# Changing a minibinder for ribonuclease Z, step by step

The target was ribonuclease Z from Flavobacteriia, or possibly one domain of it.

Target sequence: MISEQHDNYTLLKDEKDDIQDFASFLSRIYDQFKGKNLIVDLLKYEEASLMDLISFLELSNKHRATKQSFVLVNTALSRDEIPDELLVVPTVHEATDVISMEDMERELGF

Starting binder: MSSSSSSARERHAQQSFQAVLALLSDEGFDPAEIYKEALQAIASASADEIRAFEKELEKYFAGRYAYRFLFGRLMKRLRKKAKKLQ

Here is the predicted structure of the unmutated complex.
Amino acid sequence: MISEQHDNYTLLKDEKDDIQDFASFLSRIYDQFKGKNLIVDLLKYEEASLMDLISFLELSNKHRATKQSFVLVNTALSRDEIPDELLVVPTVHEATDVISMEDMERELGF
Amino acid sequence: MSSSSSSARERHAQQSFQAVLALLSDEGFDPAEIYKEALQAIASASADEIRAFEKELEKYFAGRYAYRFLFGRLMKRLRKKAKKLQ
């Protein structure tokens, strides 16, 4: 796994080819990403299924409960196919904009 | 249908929504700044203002694909407020 530190987020990329193994691995080592917003770059998984993306949902809920953003980056599915609880955007740039918006929501008490 | 008379509160919310639409027209807009302005306007908006703003957002984003996440977040907040005002 590749981990890139940025000012207000950590970008995570898989080095292997199994998206559900990546979700399981990230869950096992999750504690080291405390205190930062997370972007999980899944762009290489161009044919990801709904069940593949949902494998990140428990971790997403856990991370978001600590008032941190958790955003997947993937293009395989349309927004209508994905549960509202799981935040999936088509580019890393859009993920950073979503993080900015969520930080604003938290600041304003939404 | 009778037109509702404007109140100071209703005029402020509508003015804020017009400011959001103007900011969306700026090609260098900051999504977080726009979202902040919209959230503040939604907090004080009437049901009629919410419906009007939903229509304007749908119109603005109908031919645009940039920042669709902003549109989705705004619509979610507007629908939540409309449900609360029922």

All structures and binding outcomes here were computed from modelled complexes, and none was measured.

## Step 1: p.Lys36Glu/p.Tyr67Lys

On this prediction, p.Lys36Glu/p.Tyr67Lys weakened binding relative to the starting binder. It reversed a charge in the binder's helix 2 and replaced an aromatic loop residue with lysine. Neither design could be placed reliably on the target, so contacts could not explain the drop. The starting binder remained the best design so far.

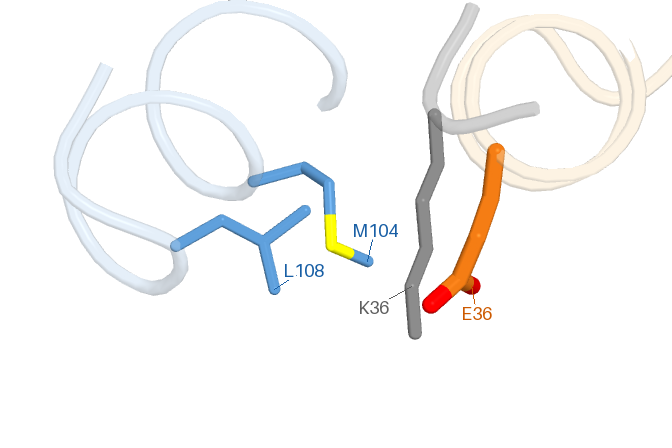
The p.Lys36Glu change near target Met104 and Leu108, with the old side chain in gray, the new one in orange and target residues in blue. These views use one predicted model apiece and draw its polar contacts as dashes; a bond that most other predictions lack is treated as absent in the text.

## Step 2: p.Ala32Phe

According to the structural model, p.Ala32Phe left binding about the same. It put a large ring in place of a methyl group in helix 2, but the binder's position stayed uncertain. The change was not kept.

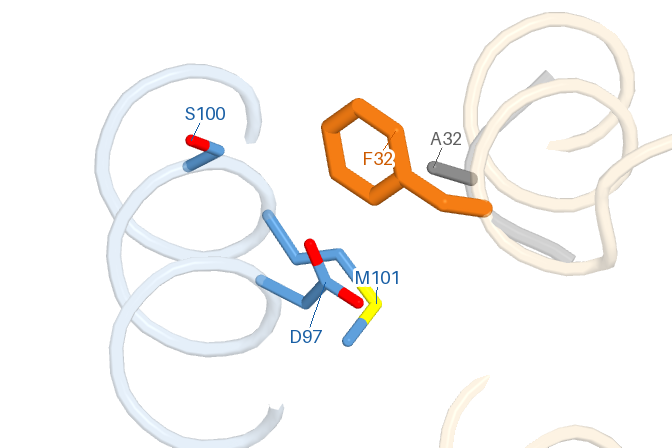
The p.Ala32Phe change near target Asp97, Ser100 and Met101, with the old binder overlaid on the new pose.

## Step 3: p.Pro31Ser/p.Gln40Asn

With p.Pro31Ser/p.Gln40Asn in the binder, predicted binding roughly stayed put. Both changes lay in helix 2, one removing a rigid proline and the other shortening an amide side chain. There were still no dependable contacts to interpret, and both were set aside.

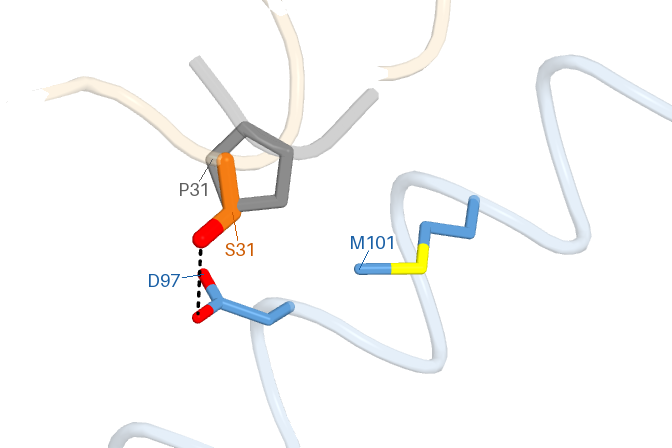
The p.Pro31Ser change near target Asp97 and Met101.

## Step 4: p.Tyr35Val/p.Phe69Ala

For p.Tyr35Val/p.Phe69Ala, predicted affinity fell below that of the best design so far. The binder lost aromatic rings from helices 2 and 4, and with them surface it might have buried. Without a trustworthy complex, that explanation was only a guess. The pair was dropped.

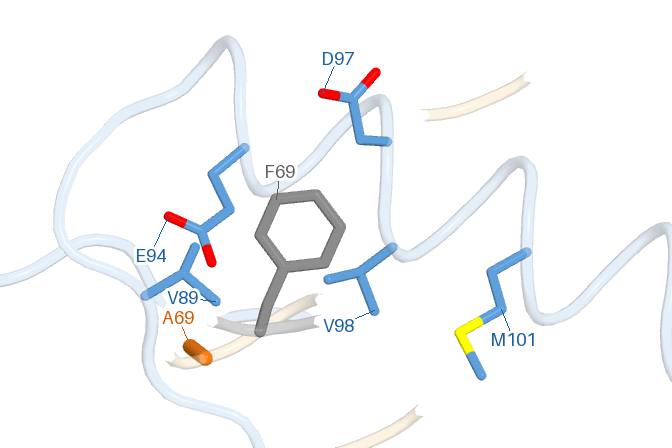
The p.Phe69Ala change near target Val89, Glu94, Val98 and Met101.

## Step 5: p.Ala43Lys

Carrying p.Ala43Lys, the design was predicted to be a stronger binder, and it became the best design so far. The complex now had a credible arrangement, in which the new lysine in helix 2 hydrogen-bonded to the backbone of target Leu108 and lay against target Phe110.

Lysine offers a long hydrocarbon stem that can rest on a ring and an amino tip that can donate a hydrogen bond. Alanine has neither, which plausibly explained the gain.

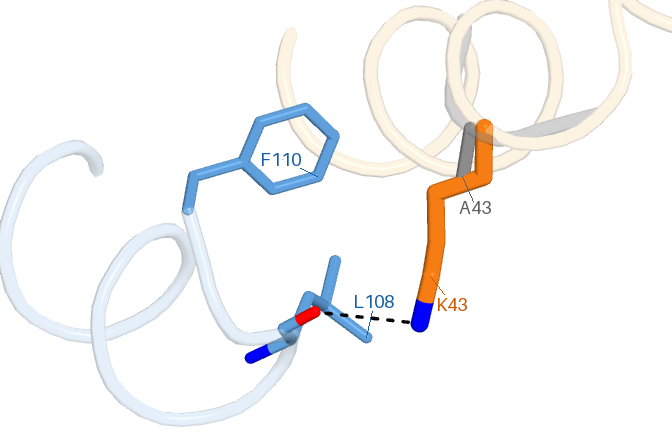
The p.Ala43Lys change beside target Leu108 and Phe110, with the old binder overlaid on the new pose.

## Step 6: p.Ala32Phe/p.Leu39Val

Introducing p.Ala32Phe/p.Leu39Val sharply decreased predicted affinity. In helix 2, Ala32 had only grazed target Ser100 and Met104, while Leu39 had nestled among target Met104, Glu105, Leu108 and Phe110. The variant had no reliable placement and was discarded.

Valine is shorter than leucine and less comfortable in a helix, so it may have filled this largely greasy patch poorly. The two changes could not be separated, however.

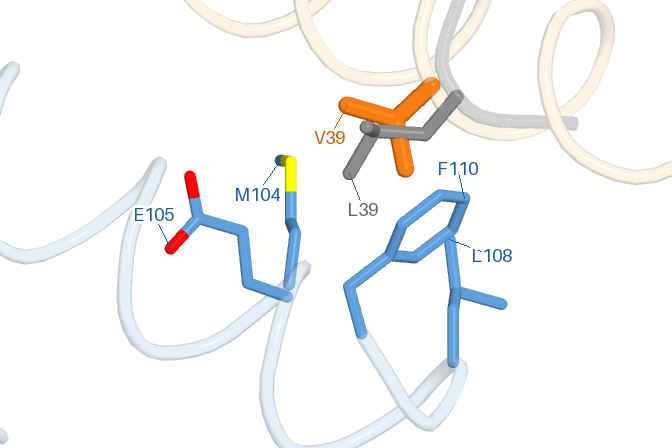
The p.Leu39Val change among target Met104, Glu105, Leu108 and Phe110, with the variant overlaid on the earlier pose.

## Step 7: p.Ala32Asp/p.Lys36Val

The prediction for p.Ala32Asp/p.Lys36Val was weaker binding. The binder's Ala32 had brushed target Ser100 and Met104, and Lys36 had leaned on that same methionine. Afterwards the docking became uncertain. Adding a negative charge and removing a positive one probably suited this acidic target helix badly, and neither change was kept.

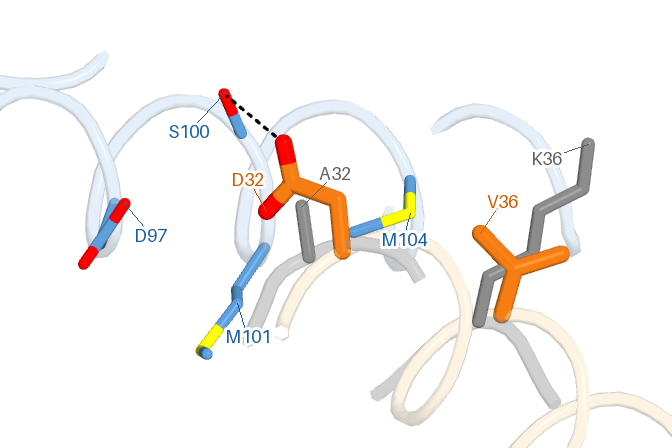
The p.Ala32Asp/p.Lys36Val changes near target Asp97, Ser100, Met101 and Met104.

## Step 8: p.Leu70Met

In the structural model, p.Leu70Met left binding essentially unaffected. Leucine and methionine at this helix 4 position both rested against target Met101, suggesting that either hydrophobic side chain could do the job. The binder's Phe69 also picked up a contact with target Arg79, to no evident benefit. Leu70 stayed.

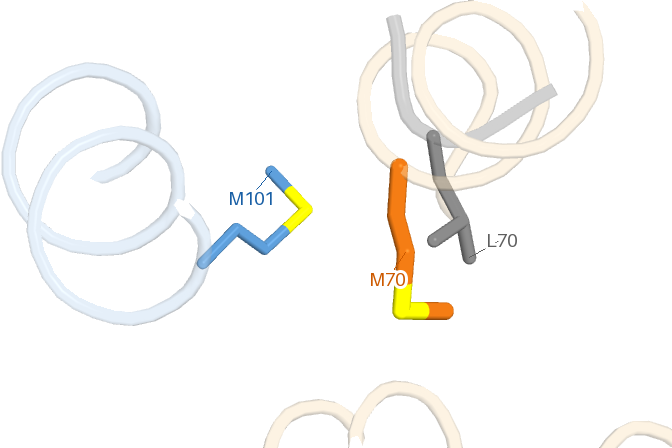
The p.Leu70Met change beside target Met101.

## Step 9: p.Tyr35Leu/p.Arg73Ala

With p.Tyr35Leu/p.Arg73Ala, predicted binding went down steeply. The binder's Tyr35 had lain against target Met101 and Glu105, hydrogen-bonding to the latter. Arg73, in helix 4, had touched target Met101 and formed salt bridges with Glu102 and Glu105, though it also sat near the like-charged target Arg64.

Neither replacement could supply those polar bonds, a likely reason that the binder no longer found a convincing position. The pair was rejected.

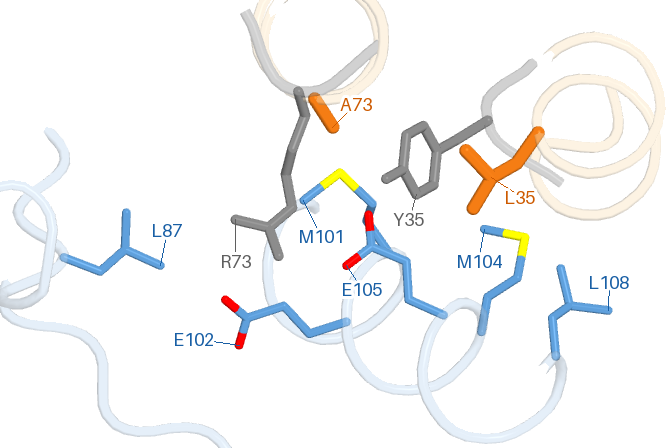
The p.Tyr35Leu/p.Arg73Ala changes near target Met101, Glu102, Met104 and Glu105.

## Step 10: p.Tyr35Leu/p.Arg73Ile

Variant p.Tyr35Leu/p.Arg73Ile had far lower predicted affinity than the best design so far. Isoleucine offered more bulk than alanine at binder position 73, but the complex was again unresolved. Hydrocarbon alone apparently could not replace the bonds that Tyr35 and Arg73 had made to the target's glutamates, although the shared p.Tyr35Leu might have caused both drops. This pair was also discarded.

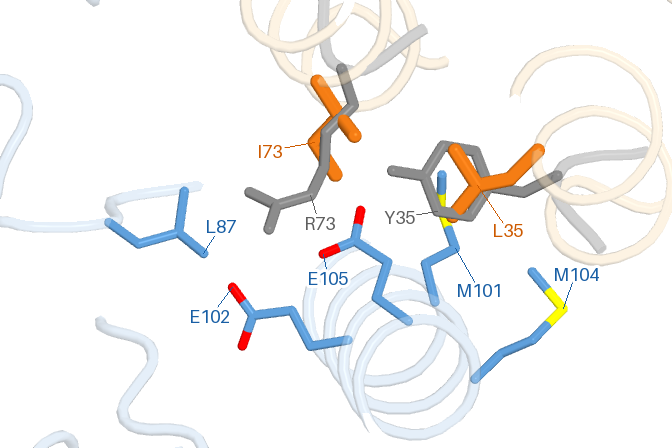
The p.Tyr35Leu/p.Arg73Ile changes near target Met101, Glu102, Met104 and Glu105.

## Step 11: p.Leu39Val/p.Phe69Leu

Carrying p.Leu39Val/p.Phe69Leu, the design was predicted to be a much weaker binder, and it was dropped. Both hydrophobic side chains shrank: Leu39, which had touched target Met104, Glu105, Leu108 and Phe110, and Phe69, which had covered target Leu87, Glu94 and Val98. No dependable binding arrangement survived. A second steep fall involving p.Leu39Val cast suspicion on that change without isolating it.

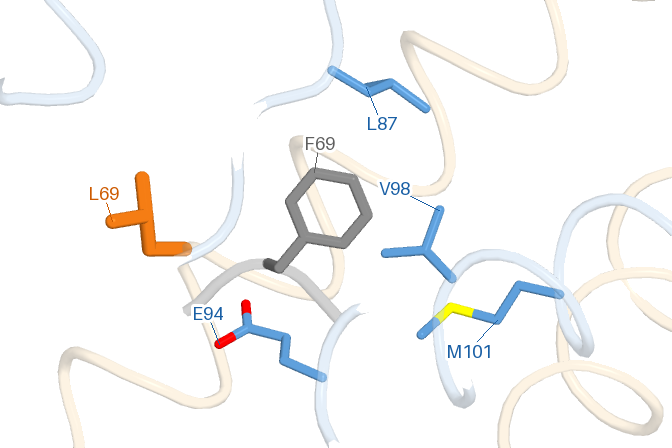
The p.Phe69Leu change near target Leu87, Glu94, Val98 and Met101, with the variant overlaid on the earlier pose.

## Step 12: p.Tyr35Arg/p.Leu39Asn

Introducing p.Tyr35Arg/p.Leu39Asn greatly reduced predicted affinity and left the binder's placement in doubt. Arginine could in principle pair with target Glu105, but it lacked the ring that Tyr35 had laid on target Met101. Asparagine put a polar amide where Leu39 had met target Met104, Leu108 and Phe110. Lost hydrophobic contact was a likely cause, and both changes were abandoned.

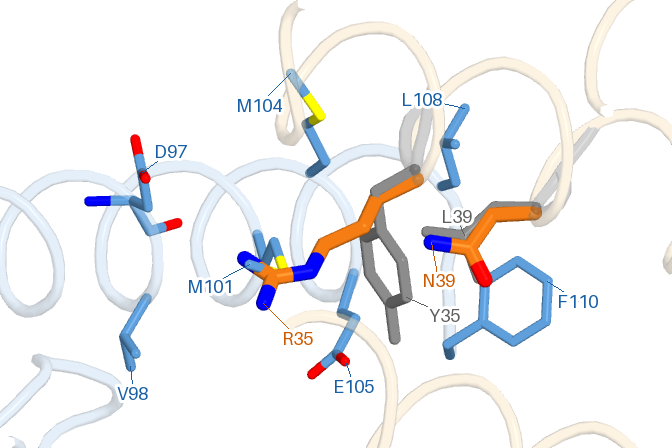
The p.Tyr35Arg/p.Leu39Asn changes near target Met101, Met104, Glu105, Leu108 and Phe110, with the variant overlaid on the earlier pose.

## Step 13: p.Ile42Gly

On this prediction, p.Ile42Gly made binding far weaker. Ile42, in the binder's helix 2, had pressed against target Phe110, and with glycine the model could not settle on a complex. Glycine both removes the side chain and tends to destabilize helices, so either effect might have been responsible. Ile42 was retained.

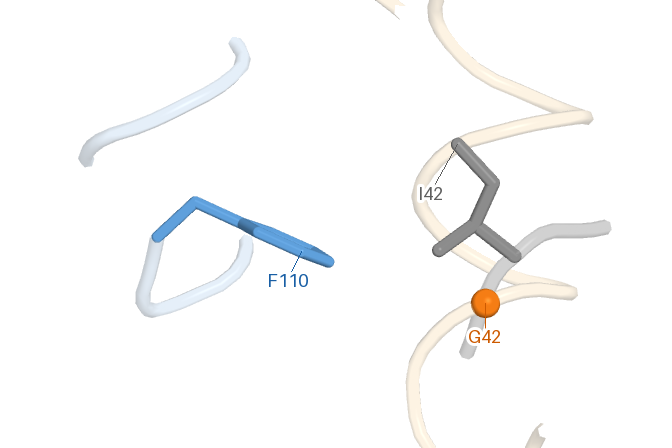
The p.Ile42Gly change beside target Phe110.

## Step 14: p.Ala22Lys/p.Phe69Ile

According to the structural model, p.Ala22Lys/p.Phe69Ile increased binding, giving a new best design so far. Binder position 22, in helix 1, made no consistent target contact before or after. Phe69 had sat firmly against target Leu87, Glu94 and Val98, whereas Ile69 only skimmed Val89, Glu94 and Val98. Elsewhere, the binder's Lys43 gained contact with target Leu108.

These contacts did not clearly explain the improvement, and neither change could be credited alone.

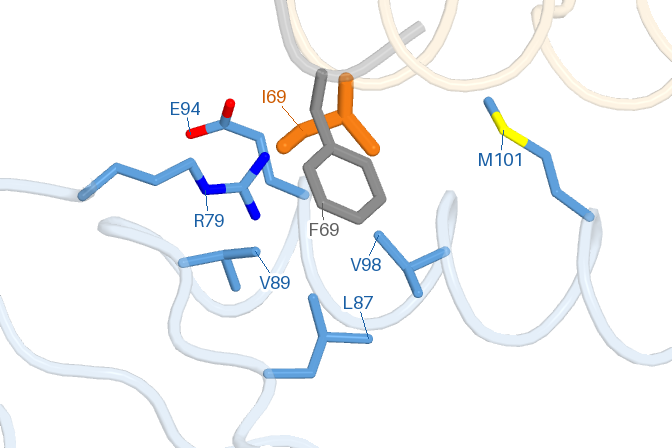
The p.Phe69Ile change near target Leu87, Val89, Glu94 and Val98.

## Step 15: p.Lys36Arg/p.Arg77Val

With p.Lys36Arg/p.Arg77Val, predicted binding went up, and both changes were carried forward. Arg36 kept the lysine's contact with target Met104 and added a salt bridge to target Glu107, perhaps thanks to its longer reach. In helix 4, Val77 still touched target Phe110 but gave up the arginine's contact and salt bridge with target Glu105.

The binder's Tyr35 also gained contact with target Met104, and Ile42 was seen against Phe110, while Lys43 no longer leaned on Leu108. The trade seemed favorable overall, though each change's share was unknown.

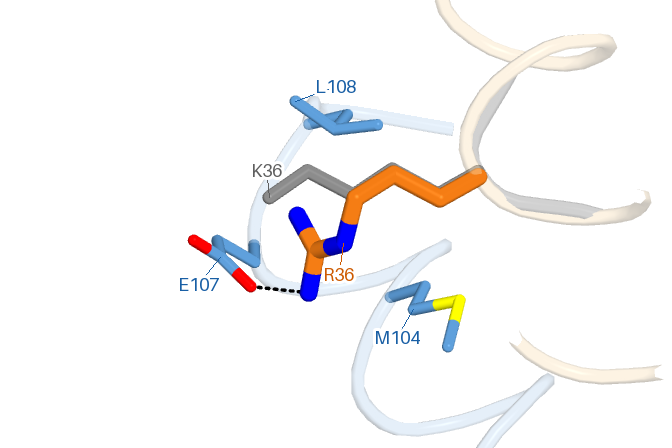
The p.Lys36Arg change near target Met104, Glu107 and Leu108.

## Step 16: p.Tyr35Asp/p.Leu39Phe

For p.Tyr35Asp/p.Leu39Phe, predicted affinity dropped far below that of the best design so far, and the pose became unreliable. Aspartate put a negative charge where Tyr35 had hydrogen-bonded to target Glu105 and covered Met101 and Met104. Phenylalanine may have been too bulky for the space Leu39 filled among target Met104, Glu105, Leu108 and Phe110. Either could have done the damage, and neither was kept.

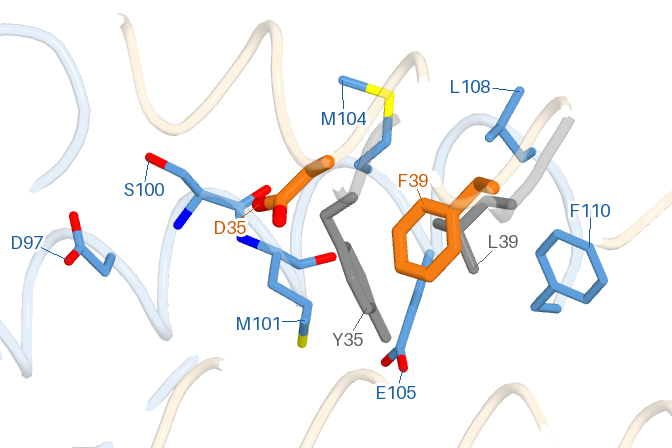
The p.Tyr35Asp/p.Leu39Phe changes near target Met101, Met104, Glu105, Leu108 and Phe110.

## Step 17: p.Ala32Phe/p.Arg73Gln

Carrying p.Ala32Phe/p.Arg73Gln, the design was predicted to be a stronger binder, and both changes were kept. Where Ala32 had just reached target Met104, Phe32 spread across Asp97, Ser100, Met101 and Met104. Gln73 stayed against target Met101 and exchanged the arginine's salt bridges with Glu102 and Glu105 for a hydrogen bond to Glu105. The binder's Lys76 took over those salt bridges, and Val77 gained contact with Glu105.

Phe32 had brought no gain in step 2 or step 6, so any benefit probably depended on the surrounding residues.

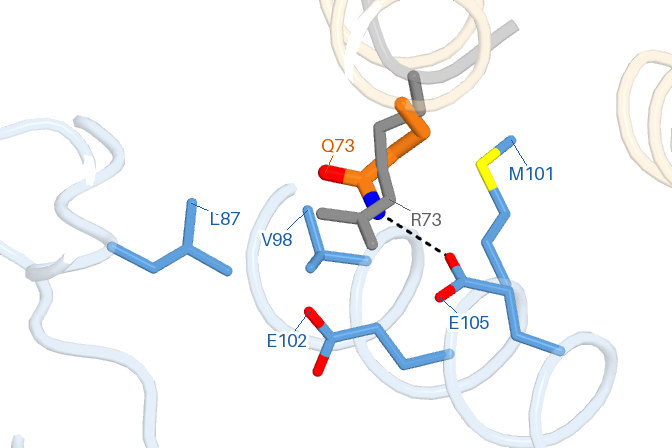
The p.Arg73Gln change near target Met101, Glu102 and Glu105.

## The resulting design

The best design overall carried p.Ala22Lys/p.Ala32Phe/p.Lys36Arg/p.Ala43Lys/p.Phe69Ile/p.Arg73Gln/p.Arg77Val. It was predicted to bind far better than the starting binder, with a confidently modelled interface.

Final binder: MSSSSSSARERHAQQSFQAVLKLLSDEGFDPFEIYREALQAIKSASADEIRAFEKELEKYFAGRYAYRILFGQLMKVLRKKAKKLQ

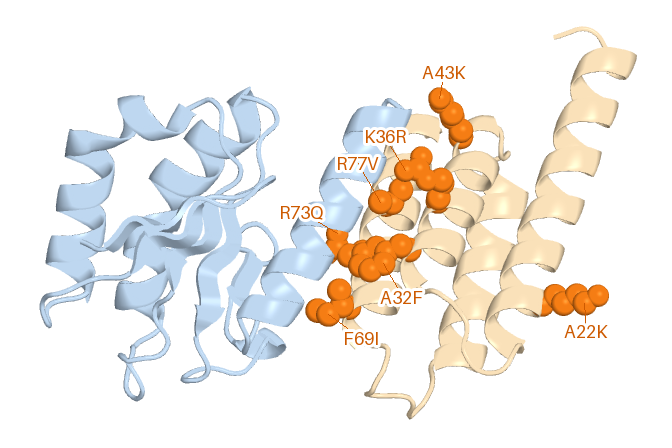
The whole final complex, with the target in pale blue, the binder in pale orange and side chains that differ from the start as orange spheres.

## What this target wants from a binder

The predictions favored binder helices 2 and 4 lying along the target's helical stretch from Glu94 to Leu108, and over Phe110 just beyond it. Target Met101, Met104, Leu108 and Phe110 called for hydrophobic cover. Binder Phe32, Tyr35, Leu39 and Ile42 supplied much of it, supported by Val77 and by leucine or methionine at position 70. Ile69 rested on target Glu94 and Val98.

Around that core, the models favored positive charges and hydrogen-bond donors. Binder Arg36 paired with target Glu107, Arg68 with Glu94, and Lys76 with Glu102 and Glu105. Tyr35 and Gln73 hydrogen-bonded to target Glu105, and Lys43 reached the backbone of target Leu108.

The predictions argued against glycine at binder position 42 and against replacing Tyr35 or Leu39. They also disfavored acidic residues at 32, 35 or 36, and alanine or isoleucine at 73. Apart from the glycine, each warning came from paired changes, so the blame on any single residue remained an inference.